A minibinder against a putative ribosomal protein L11 methyltransferase from Streptomyces

The starting design was a three-helix minibinder of 68 residues. It laid its third helix along the target, a putative Streptomyces ribosomal protein L11 methyltransferase, with the second helix alongside and the first making limited contact. All structures and binding outcomes described here were computed predictions rather than measurements.

Target sequence: MTRENMRRYAVDRESDFSLLGKEWTVLPGVYPSGSFSSTEFFARQDIYPKPGGTFLEIGCGAGVIAVTAATSGCGAVTATDINPEAVRNTEINAHRHGVAGKVSVRHGDLFDPLEADAEFDAVFWNSNGVEMPGDYRHRSTYERAFFDPGYKSHRHYIEHGLRHVSAGGRLFLGFSGHGNAALLHDFAERAGVTLVERARSGGATRVYRHPHLLLELVRA

Starting design: NFLEEVEDLLRNVKDPDDYERRIVRAIRDFLRILRADDDGDLSRAERKGFRRVIEELVDELLEREERR

Structure prediction before any mutation:
């Protein structure tokens, strides 16, 4: 085994990574939420409320977008994740970047950890969820960052997300060109929701050409 | 074949940083699941799902490497 090969595979533990001109902690049990390129792309989009407004991130991962929202002028940020290690990771990064007083992180699935009447001026989820058959059973909590069997979480977000958006607020979904757009639009149609593409990533170097798509969910 | 194609791509990654190493390991973990499906427990649709995660991770790795 060469020294180069040993370096490529040497360590999988708490580490730092650079993104958006900052250093971030990532814990061993956390996949950096939304991948490097999708997180950078979505963080730069018009997904935040007016200064002083409230923001909700679903599936916060390492907390890059939630913390970015707080440092960019949001008055209050709530973040949720089904992985308790992601909750802890986001708290570490909120503290690291001086916004712990603005960021509330909660353990739970989608909207479950929120008060039933909680509303936010902007809501965002980088789903990054790959479709699996509806009867697929996750092999581990790690897989929940990648797979959404039957698109059940996507359906729930579409059906219930606007209930958590304040008057004049906006609801966003980060989606992949890999995704089953036809199924997503079918869910939206049945729920009286229109999916509006607001932005799309480019990538001349992409081998498999899966762009990142910013979708806004709007009442039909 | 897809598995060999991905392995060739991984072998050509130069001087990966810690984040890139995590992506490479994630790709290898999913490849291991596809290679180890001796019993045929995975349906065709499930195999497609694993392939798509690997494809997304490969694109992520290459886009990051290109920016360096």
């Amino acid at each position: 085994m060469t020294r180069e090969n040993m370096r490529r595979y040497a360590v999988d533990r708490e580490s730092d990574f650079s993104l958006l001109g900052k250093e971030w902690t990532v814990l061993p049990g956390v996949y950096p939420s939304g991948s490097f390129s999708s997180t950078e792309f979505f963080a730069r989009q018009d997904i935040y409320p007016k200064p002083g407004g409230t923001f909700l991130e679903i599936g916060c991962g390492a907390g890059v977008i939630a913390v970015t929202a707080a440092t960019s002028g949001c008055g209050a940020v709530t973040a949720t994740d089904i992985n308790p290690e992601a909750v802890r990771n986001t708290e570490i990064n909120a503290h690291r970047h001086g916004v712990a007083g603005k960021v509330s992180v909660r353990h739970g699935d989608l909207f479950d950890p929120l008060e039933a009447d909680a509303e936010f001026d902007a809501v965002f989820w980088n789903s990054n969820g790959v479709e699996m058959p509806g009867d697929y059973r996750h092999r581990s909590t790690y897989e929940r960052a990648f797979f959404d069997p039957g698109y059940k979480s996507h359906r729930h977000y579409i059906e219930h997300g606007l209930r958590h958006v304040s008057a004049g607020g906006r609801l966003f979904l980060g989606f992949s060109g890999h995704g089953n757009a036809a199924l997503l639009h079918d869910f939206a149609e049945r729920a009286g929701v229109t999916l509006v593409e607001r932005a799309r990533s480019g990538g001349a170097t992409r081998v498999y050409r899966h762009p990142h798509l910013l979708l806004e969910l709007v009442r039909a | 074949n897809f598995l060999e194609e991905v392995e060739d791509l991984l072998r050509n990654v130069k001087d990966p940083d810690d984040y890139e190493r995590r992506i490479v390991r994630a790709i290898r973990d999913f490849l291991r699941i596809l290679r180890a499906d001796d019993d045929g427990d995975l349906s065709r649709a499930e195999r497609k799902g694993f392939r798509r995660v690997i494809e997304e991770l490969v694109d992520e790795l290459l886009e990051r490497e290109e920016r360096r």

The third helix ran from target Met132 and Pro133, past Phe146 and Phe147, to Phe36 and Ser37, flanked by the target loop from Thr205 to His210. Each edit was made to the binder and judged against the reference, the best design so far.

Changing Arg52 to Asp in the third helix left predicted binding about the same. Both residues rested against target Val130 and His178, and Asp added a backbone hydrogen bond to His178, so the positive charge seemed dispensable. The starting design remained the reference.

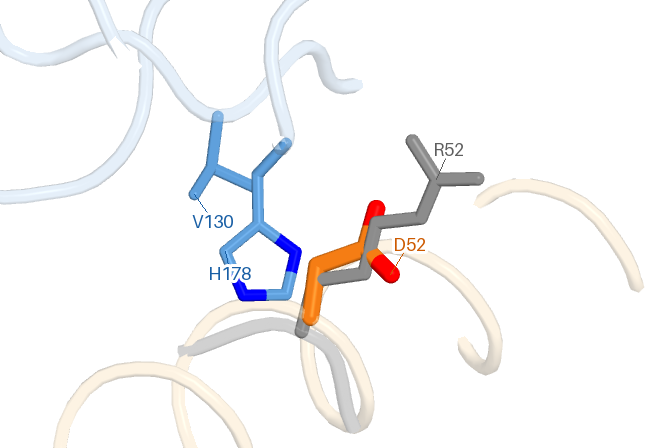
Arg52 to Asp beside target Val130 and His178, with the old side chain gray, the new one orange and target residues blue. Dashes in these pictures mark polar contacts in a single prediction; the description keeps to bonds found in a majority of the models.

Glu60 to Asp, later in that helix, was predicted to strengthen binding. The shorter acid kept the hydrogen bonds to the backbone of target Phe36 and Ser37 and added one to the Ser37 side chain, suggesting a better fit for its carboxylate. Elsewhere, binder Glu5 gained a hydrogen bond to target Tyr208, and binder Ile23 met target Phe36. This design became the reference.

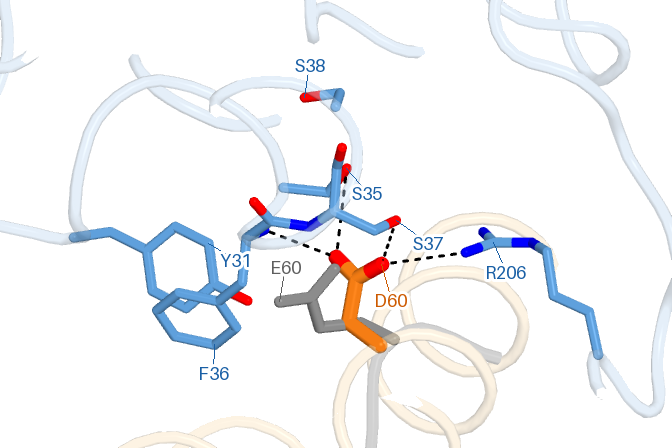
Glu60 to Asp beside target Ser35, Phe36 and Ser37.

Glu56 to Ser, one turn earlier, was expected to reduce affinity and was not kept. Neither residue made much contact, but binder Ile23 and Asp60 both lost their hold on target Phe36, so the cost may have been indirect.

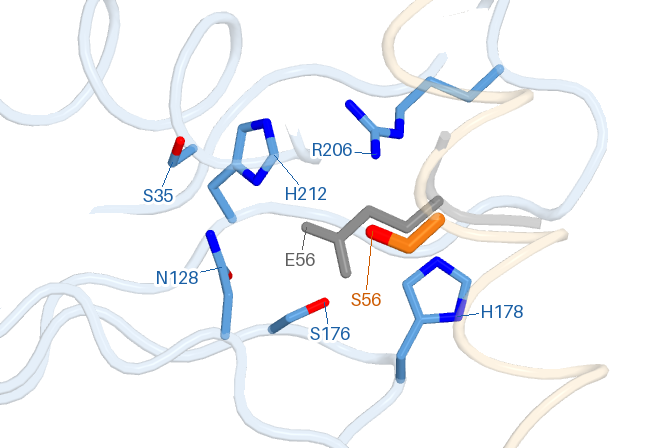
Glu56 to Ser near target Asn128, Ser176, His178 and Arg206.

With Val53 changed to Ala, predicted affinity held steady and the reference stood. The smaller residue, midway along the third helix, lost target Val130 but still met Phe146 and Phe147. A methyl group apparently sufficed against these rings.

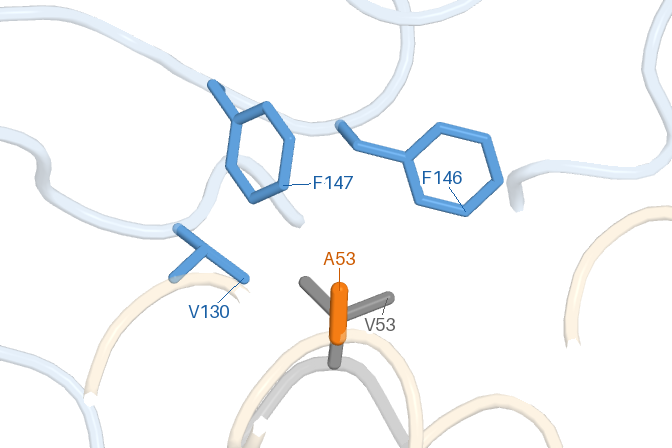
Val53 to Ala beside target Val130, Phe146 and Phe147.

The design carrying Phe2 to Thr in the first helix was predicted to bind more weakly and was set aside. Phe had lain against target Tyr208, which Thr only grazed, and binder Glu5 lost its hydrogen bond to the same tyrosine. The aromatic pairing probably helped secure this helix.

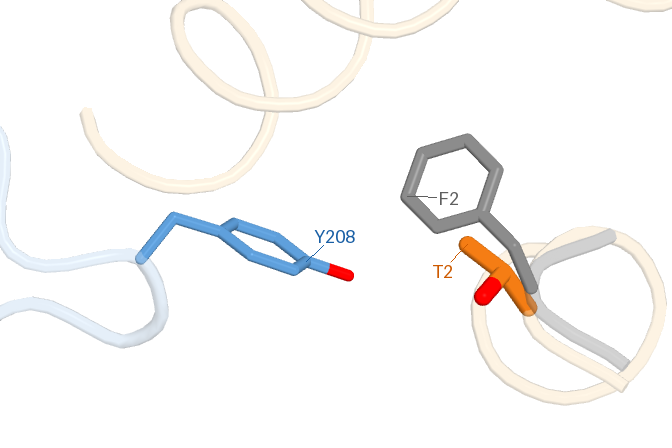
Phe2 to Thr beside target Tyr208.

Together, Phe50 to Leu, Leu57 to Lys and Leu62 to Phe, all in the third helix, were predicted to weaken binding greatly and were dropped. Leu50 kept target Phe147 but lost Met132 and Tyr136. Lys57 brought a charge against target Tyr31 and Phe146, while Phe62 still met target Val207. Lost packing and the cost of desolvating lysine were plausible causes, though neither was isolated.

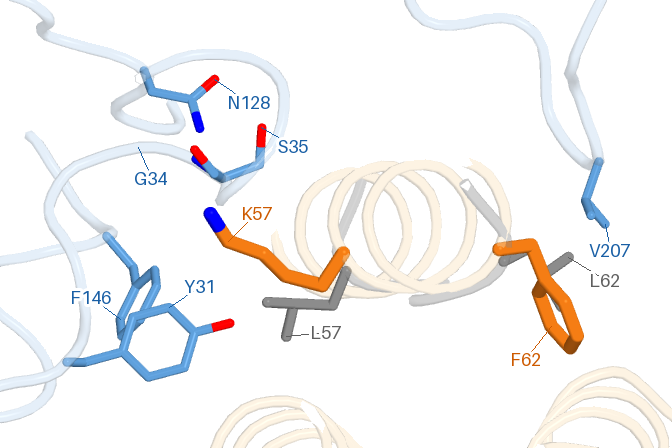
Leu57 to Lys and Leu62 to Phe with target Tyr31, Phe146 and Val207.

A design combining Arg22 to Leu, Ser43 to Asn and Asp60 to Gln was predicted to bind more weakly, leaving the reference in place. In the second helix, Leu22 traded hydrogen bonds with target Arg13, Ser15 and Leu27 for nonpolar contact with Val11 and Phe17. Gln60 kept a hydrogen bond only to the backbone of target Ser37, and loop residue 43 stayed marginal. The lost hydrogen bonds at either site could have been responsible.

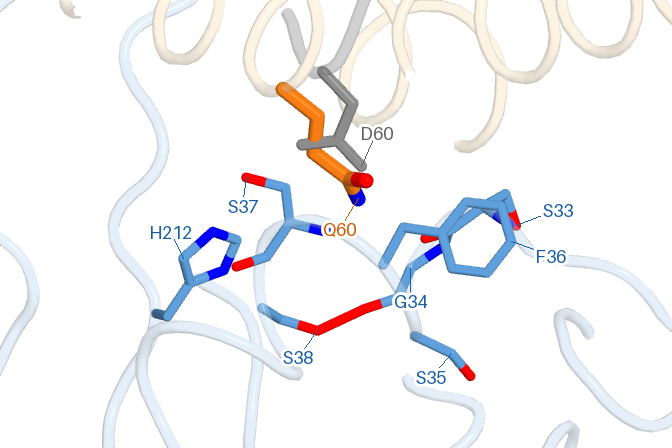
Asp60 to Gln beside target Ser35, Phe36 and Ser37.

Glu5 to Thr, Phe50 to Glu and Val53 to Leu were jointly expected to reduce affinity sharply and were discarded. The binder adopted a different pose, with Thr5 away from target Tyr208, Glu50 hydrogen bonded to target Tyr31, and Leu53 among the aromatic residues around target Phe146. Replacing a ring with an acid may have dislodged the helix from its nonpolar patch, although the other edits could have contributed.

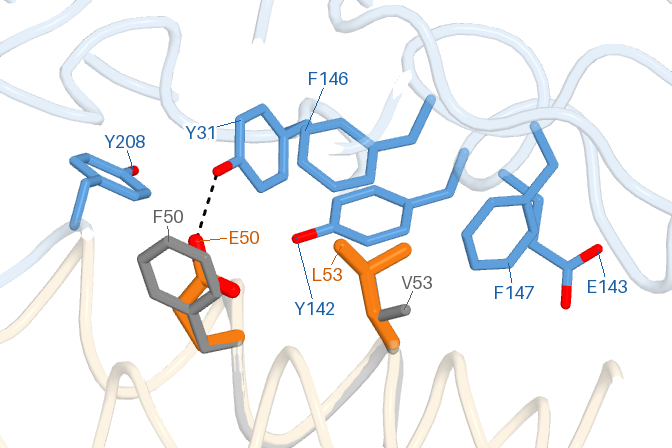
Val53 to Leu and Phe50 to Glu near target Tyr31, Phe146 and Phe147, with the old binder laid onto the new pose.

Phe50 to Tyr made little difference to predicted binding, so Phe stayed. The ring still lay on target Met132 and Phe147, and its hydroxyl formed hydrogen bonds to Tyr136 and Glu143. These may only have repaid the cost of taking the hydroxyl out of water.

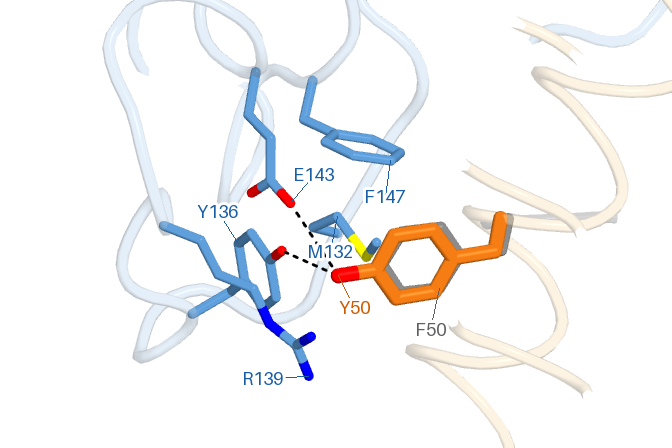
Phe50 to Tyr among target Met132, Tyr136, Glu143 and Phe147.

Combining Phe30 to Ala, Glu55 to Lys and Asp60 to Leu was predicted to weaken binding severely, and the reference was retained. No reliable pose emerged. The edits removed a second-helix ring from target Phe146 and Phe147, reversed a charge beside target Tyr208, and eliminated the carboxylate that bound target Phe36 and Ser37. Their effects could not be separated.

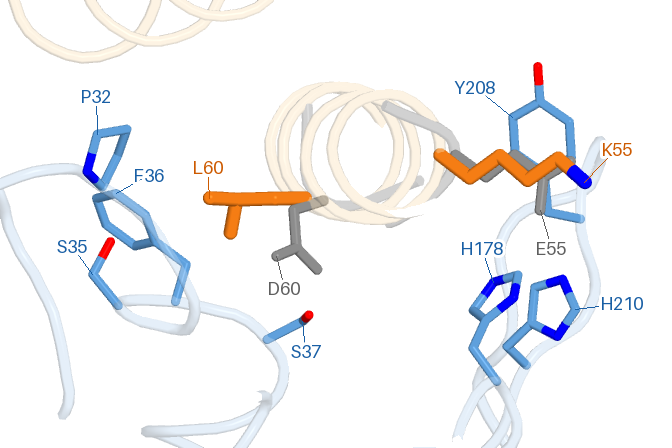
Asp60 to Leu and Glu55 to Lys with target Phe36, Ser37, Tyr208 and His210.

The single edit Gly49 to Tyr was expected to reduce affinity greatly and was not adopted. Gly had skimmed target Val130, Glu131, Met132 and Phe147, whereas the edited binder could not be placed with confidence. The third helix probably passed too close to the target here to admit a large ring.

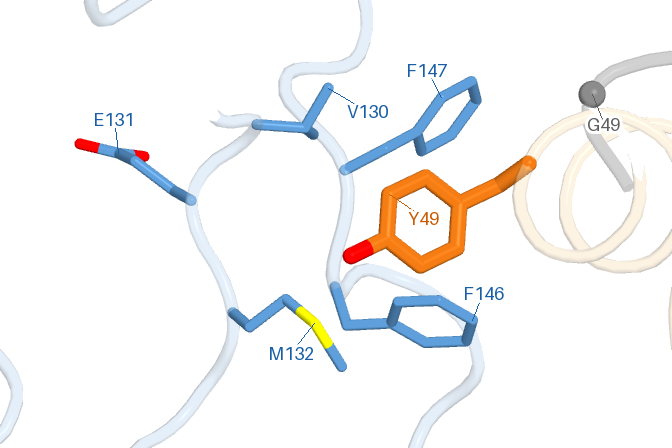
Gly49 to Tyr near target Val130, Glu131, Met132 and Phe147.

With Glu56 changed to Ile, the design was predicted to bind more tightly and became the reference. Glu had brushed target Asn128 and Ser176, while Ile lightly touched Tyr31, Asn128, Val130 and Phe146. Such slight contacts did not fully explain the gain, but a hydrophobic side chain may have suited these largely nonpolar neighbors better than Glu or Ser.

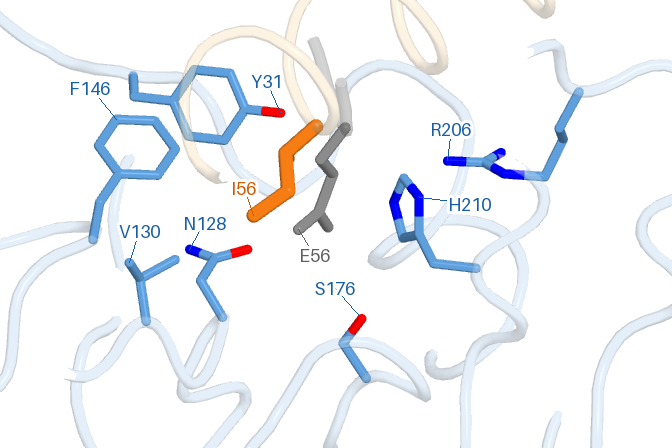
Glu56 to Ile near target Tyr31, Asn128, Val130 and Phe146.

Shortening Glu63 to Asp, late in the third helix, left expected affinity much as it was, and Glu was retained. A salt bridge to target Arg206 gave way to a hydrogen bond with target Ser37, perhaps an even exchange.

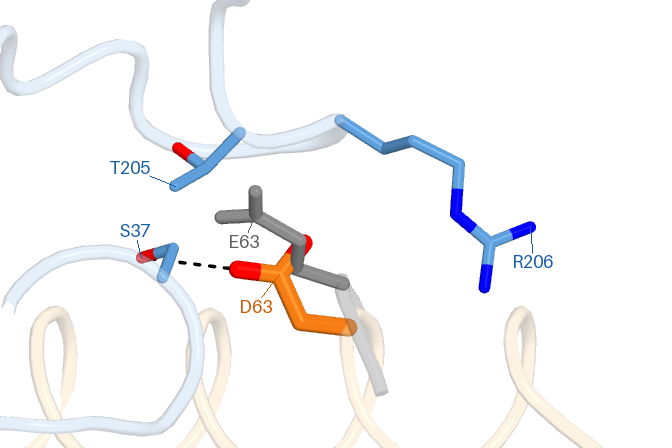
Glu63 to Asp near target Ser37, Thr205 and Arg206.

Ala26 to Gly in the second helix was predicted neither to strengthen nor to weaken binding appreciably, and the reference stood. Removing the methyl group loosened a contact with target Tyr142 that seemed to contribute little.

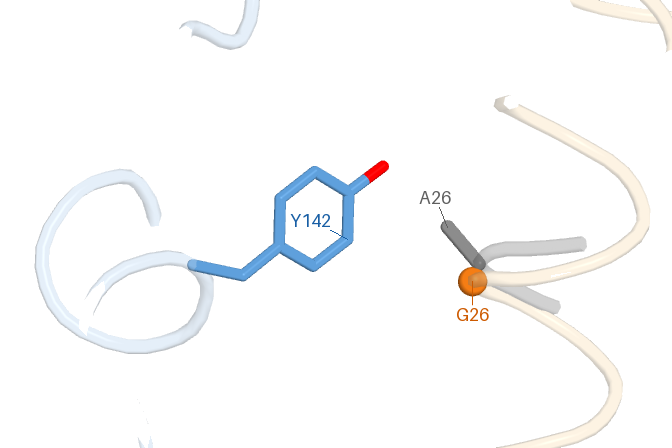
Ala26 to Gly beside target Tyr142.

Asp60 to Met was predicted to weaken binding and was not carried forward. In the reference, Asp formed hydrogen bonds to target Tyr31, Ser35 and the Ser37 backbone, whereas Met merely leaned on Pro32. Nonpolar contact appeared to be a poor substitute for that network.

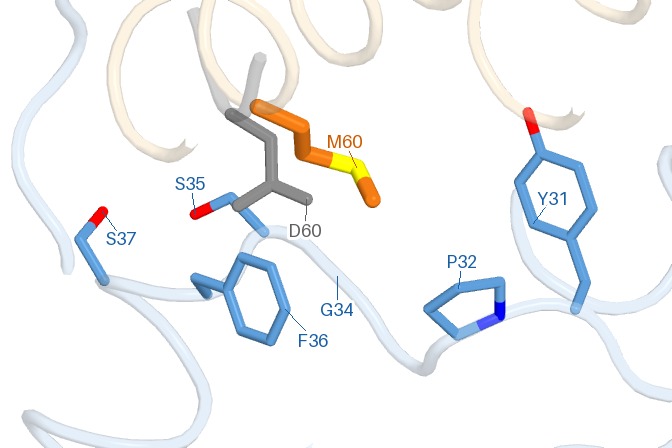
Asp60 to Met near target Tyr31, Pro32, Ser35 and Ser37.

At the ends of the third helix, Ala45 to Ile, Glu66 to Gln and Arg67 to His together left predicted binding essentially unchanged and were not kept. Ile45 extended contact from target Pro133 to Glu131 and Met132, Gln66 hydrogen bonded to target Thr205, and His67 gave up the salt bridge to target Glu40. These changes were either minor or offsetting.

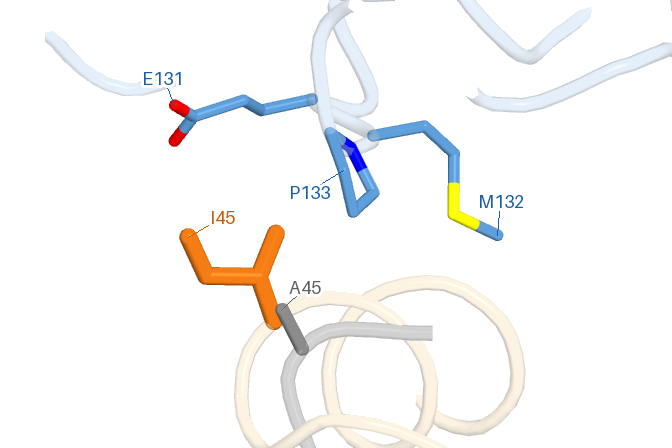
Ala45 to Ile beside target Glu131, Met132 and Pro133.

Asp18 to Pro, Phe30 to Val and Arg67 to Gln, made together, were expected to reduce affinity and were set aside. Val30 no longer reached target Tyr142, Glu143 or Phe147. Pro18, in the second helix, lost a faint contact with target Ser15, and Gln67 lost the salt bridge to target Glu40. The preceding design had lost that bridge without net cost, which pointed toward the missing ring, though proline might also have disturbed its helix.

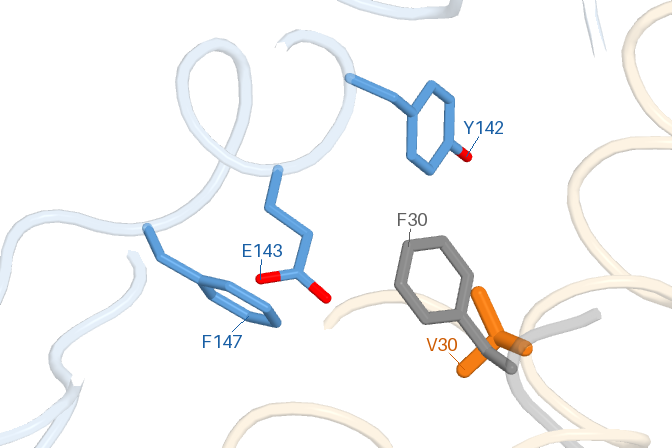
Phe30 to Val beside target Tyr142, Glu143 and Phe147.

A design combining Arg22 to Gln, Val53 to Ala and Arg64 to Tyr was predicted to bind more tightly and became the reference. Gln22 exchanged contacts with target Val26 and Leu27 for hydrogen bonds to Ser15 and the Arg13 backbone. Ala53 kept target Phe146 and Phe147, and Tyr64 offered target Phe36 an aromatic partner in place of arginine. Ala53 alone had been neutral in an earlier reference, so the other edits were likelier contributors, but neither was tested alone.

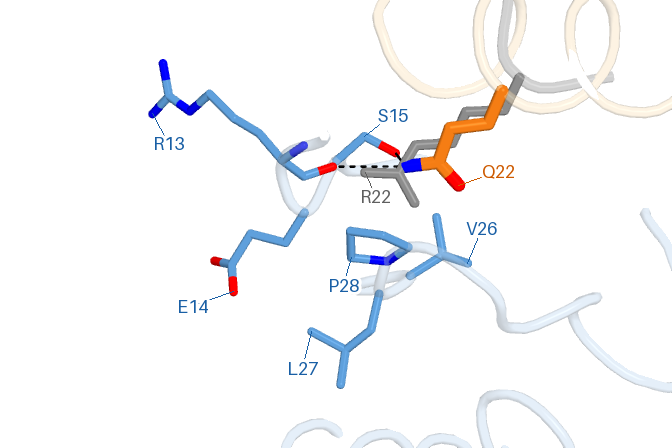
Arg22 to Gln near target Arg13, Ser15, Val26 and Leu27.

This last design was the best overall and was predicted to bind far more tightly than the start, with a confidently modelled interface. It carried Arg22 to Gln, Val53 to Ala, Glu56 to Ile, Glu60 to Asp and Arg64 to Tyr.

Final design: NFLEEVEDLLRNVKDPDDYERQIVRAIRDFLRILRADDDGDLSRAERKGFRRAIEILVDDLLEYEERR

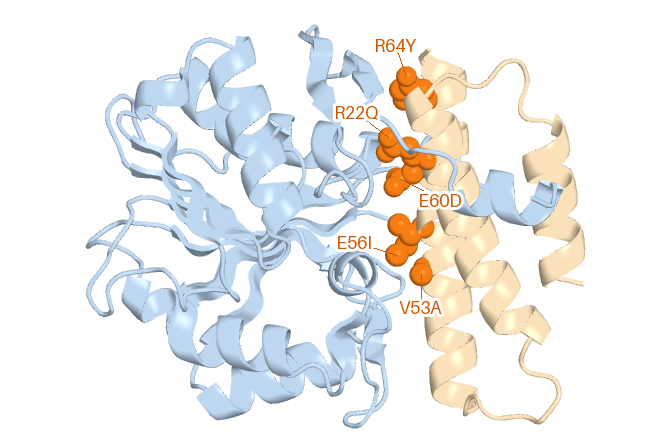
The final complex, with the target pale blue, the binder pale orange and side chains that differ from the start as orange spheres.

The predictions favored a binder with a close-fitting nonpolar face against target Val130, Met132, Phe146 and Phe147. On the binder, this meant Gly at 49, Phe or Tyr at 50, Ala or Val at 53 and Ile at 56, with Phe30 and Leu57 supported only by combined edits. Binder Phe2 was favored against target Tyr208, while Asp59, never edited, hydrogen bonded to the backbone of the same target loop.

The clearest polar preference was for Asp at binder position 60, facing target Ser35 to Ser37. Binder Gln22 and Tyr64 were favored as part of a group, and positions 26, 52 and 63 tolerated the edits tried. The predictions argued against bulk at 49, Ser at 56, Thr at 2 and loss of the carboxylate at 60, and, less certainly, against removing the rings at 30 and 50 or placing a charge at 50 or 57.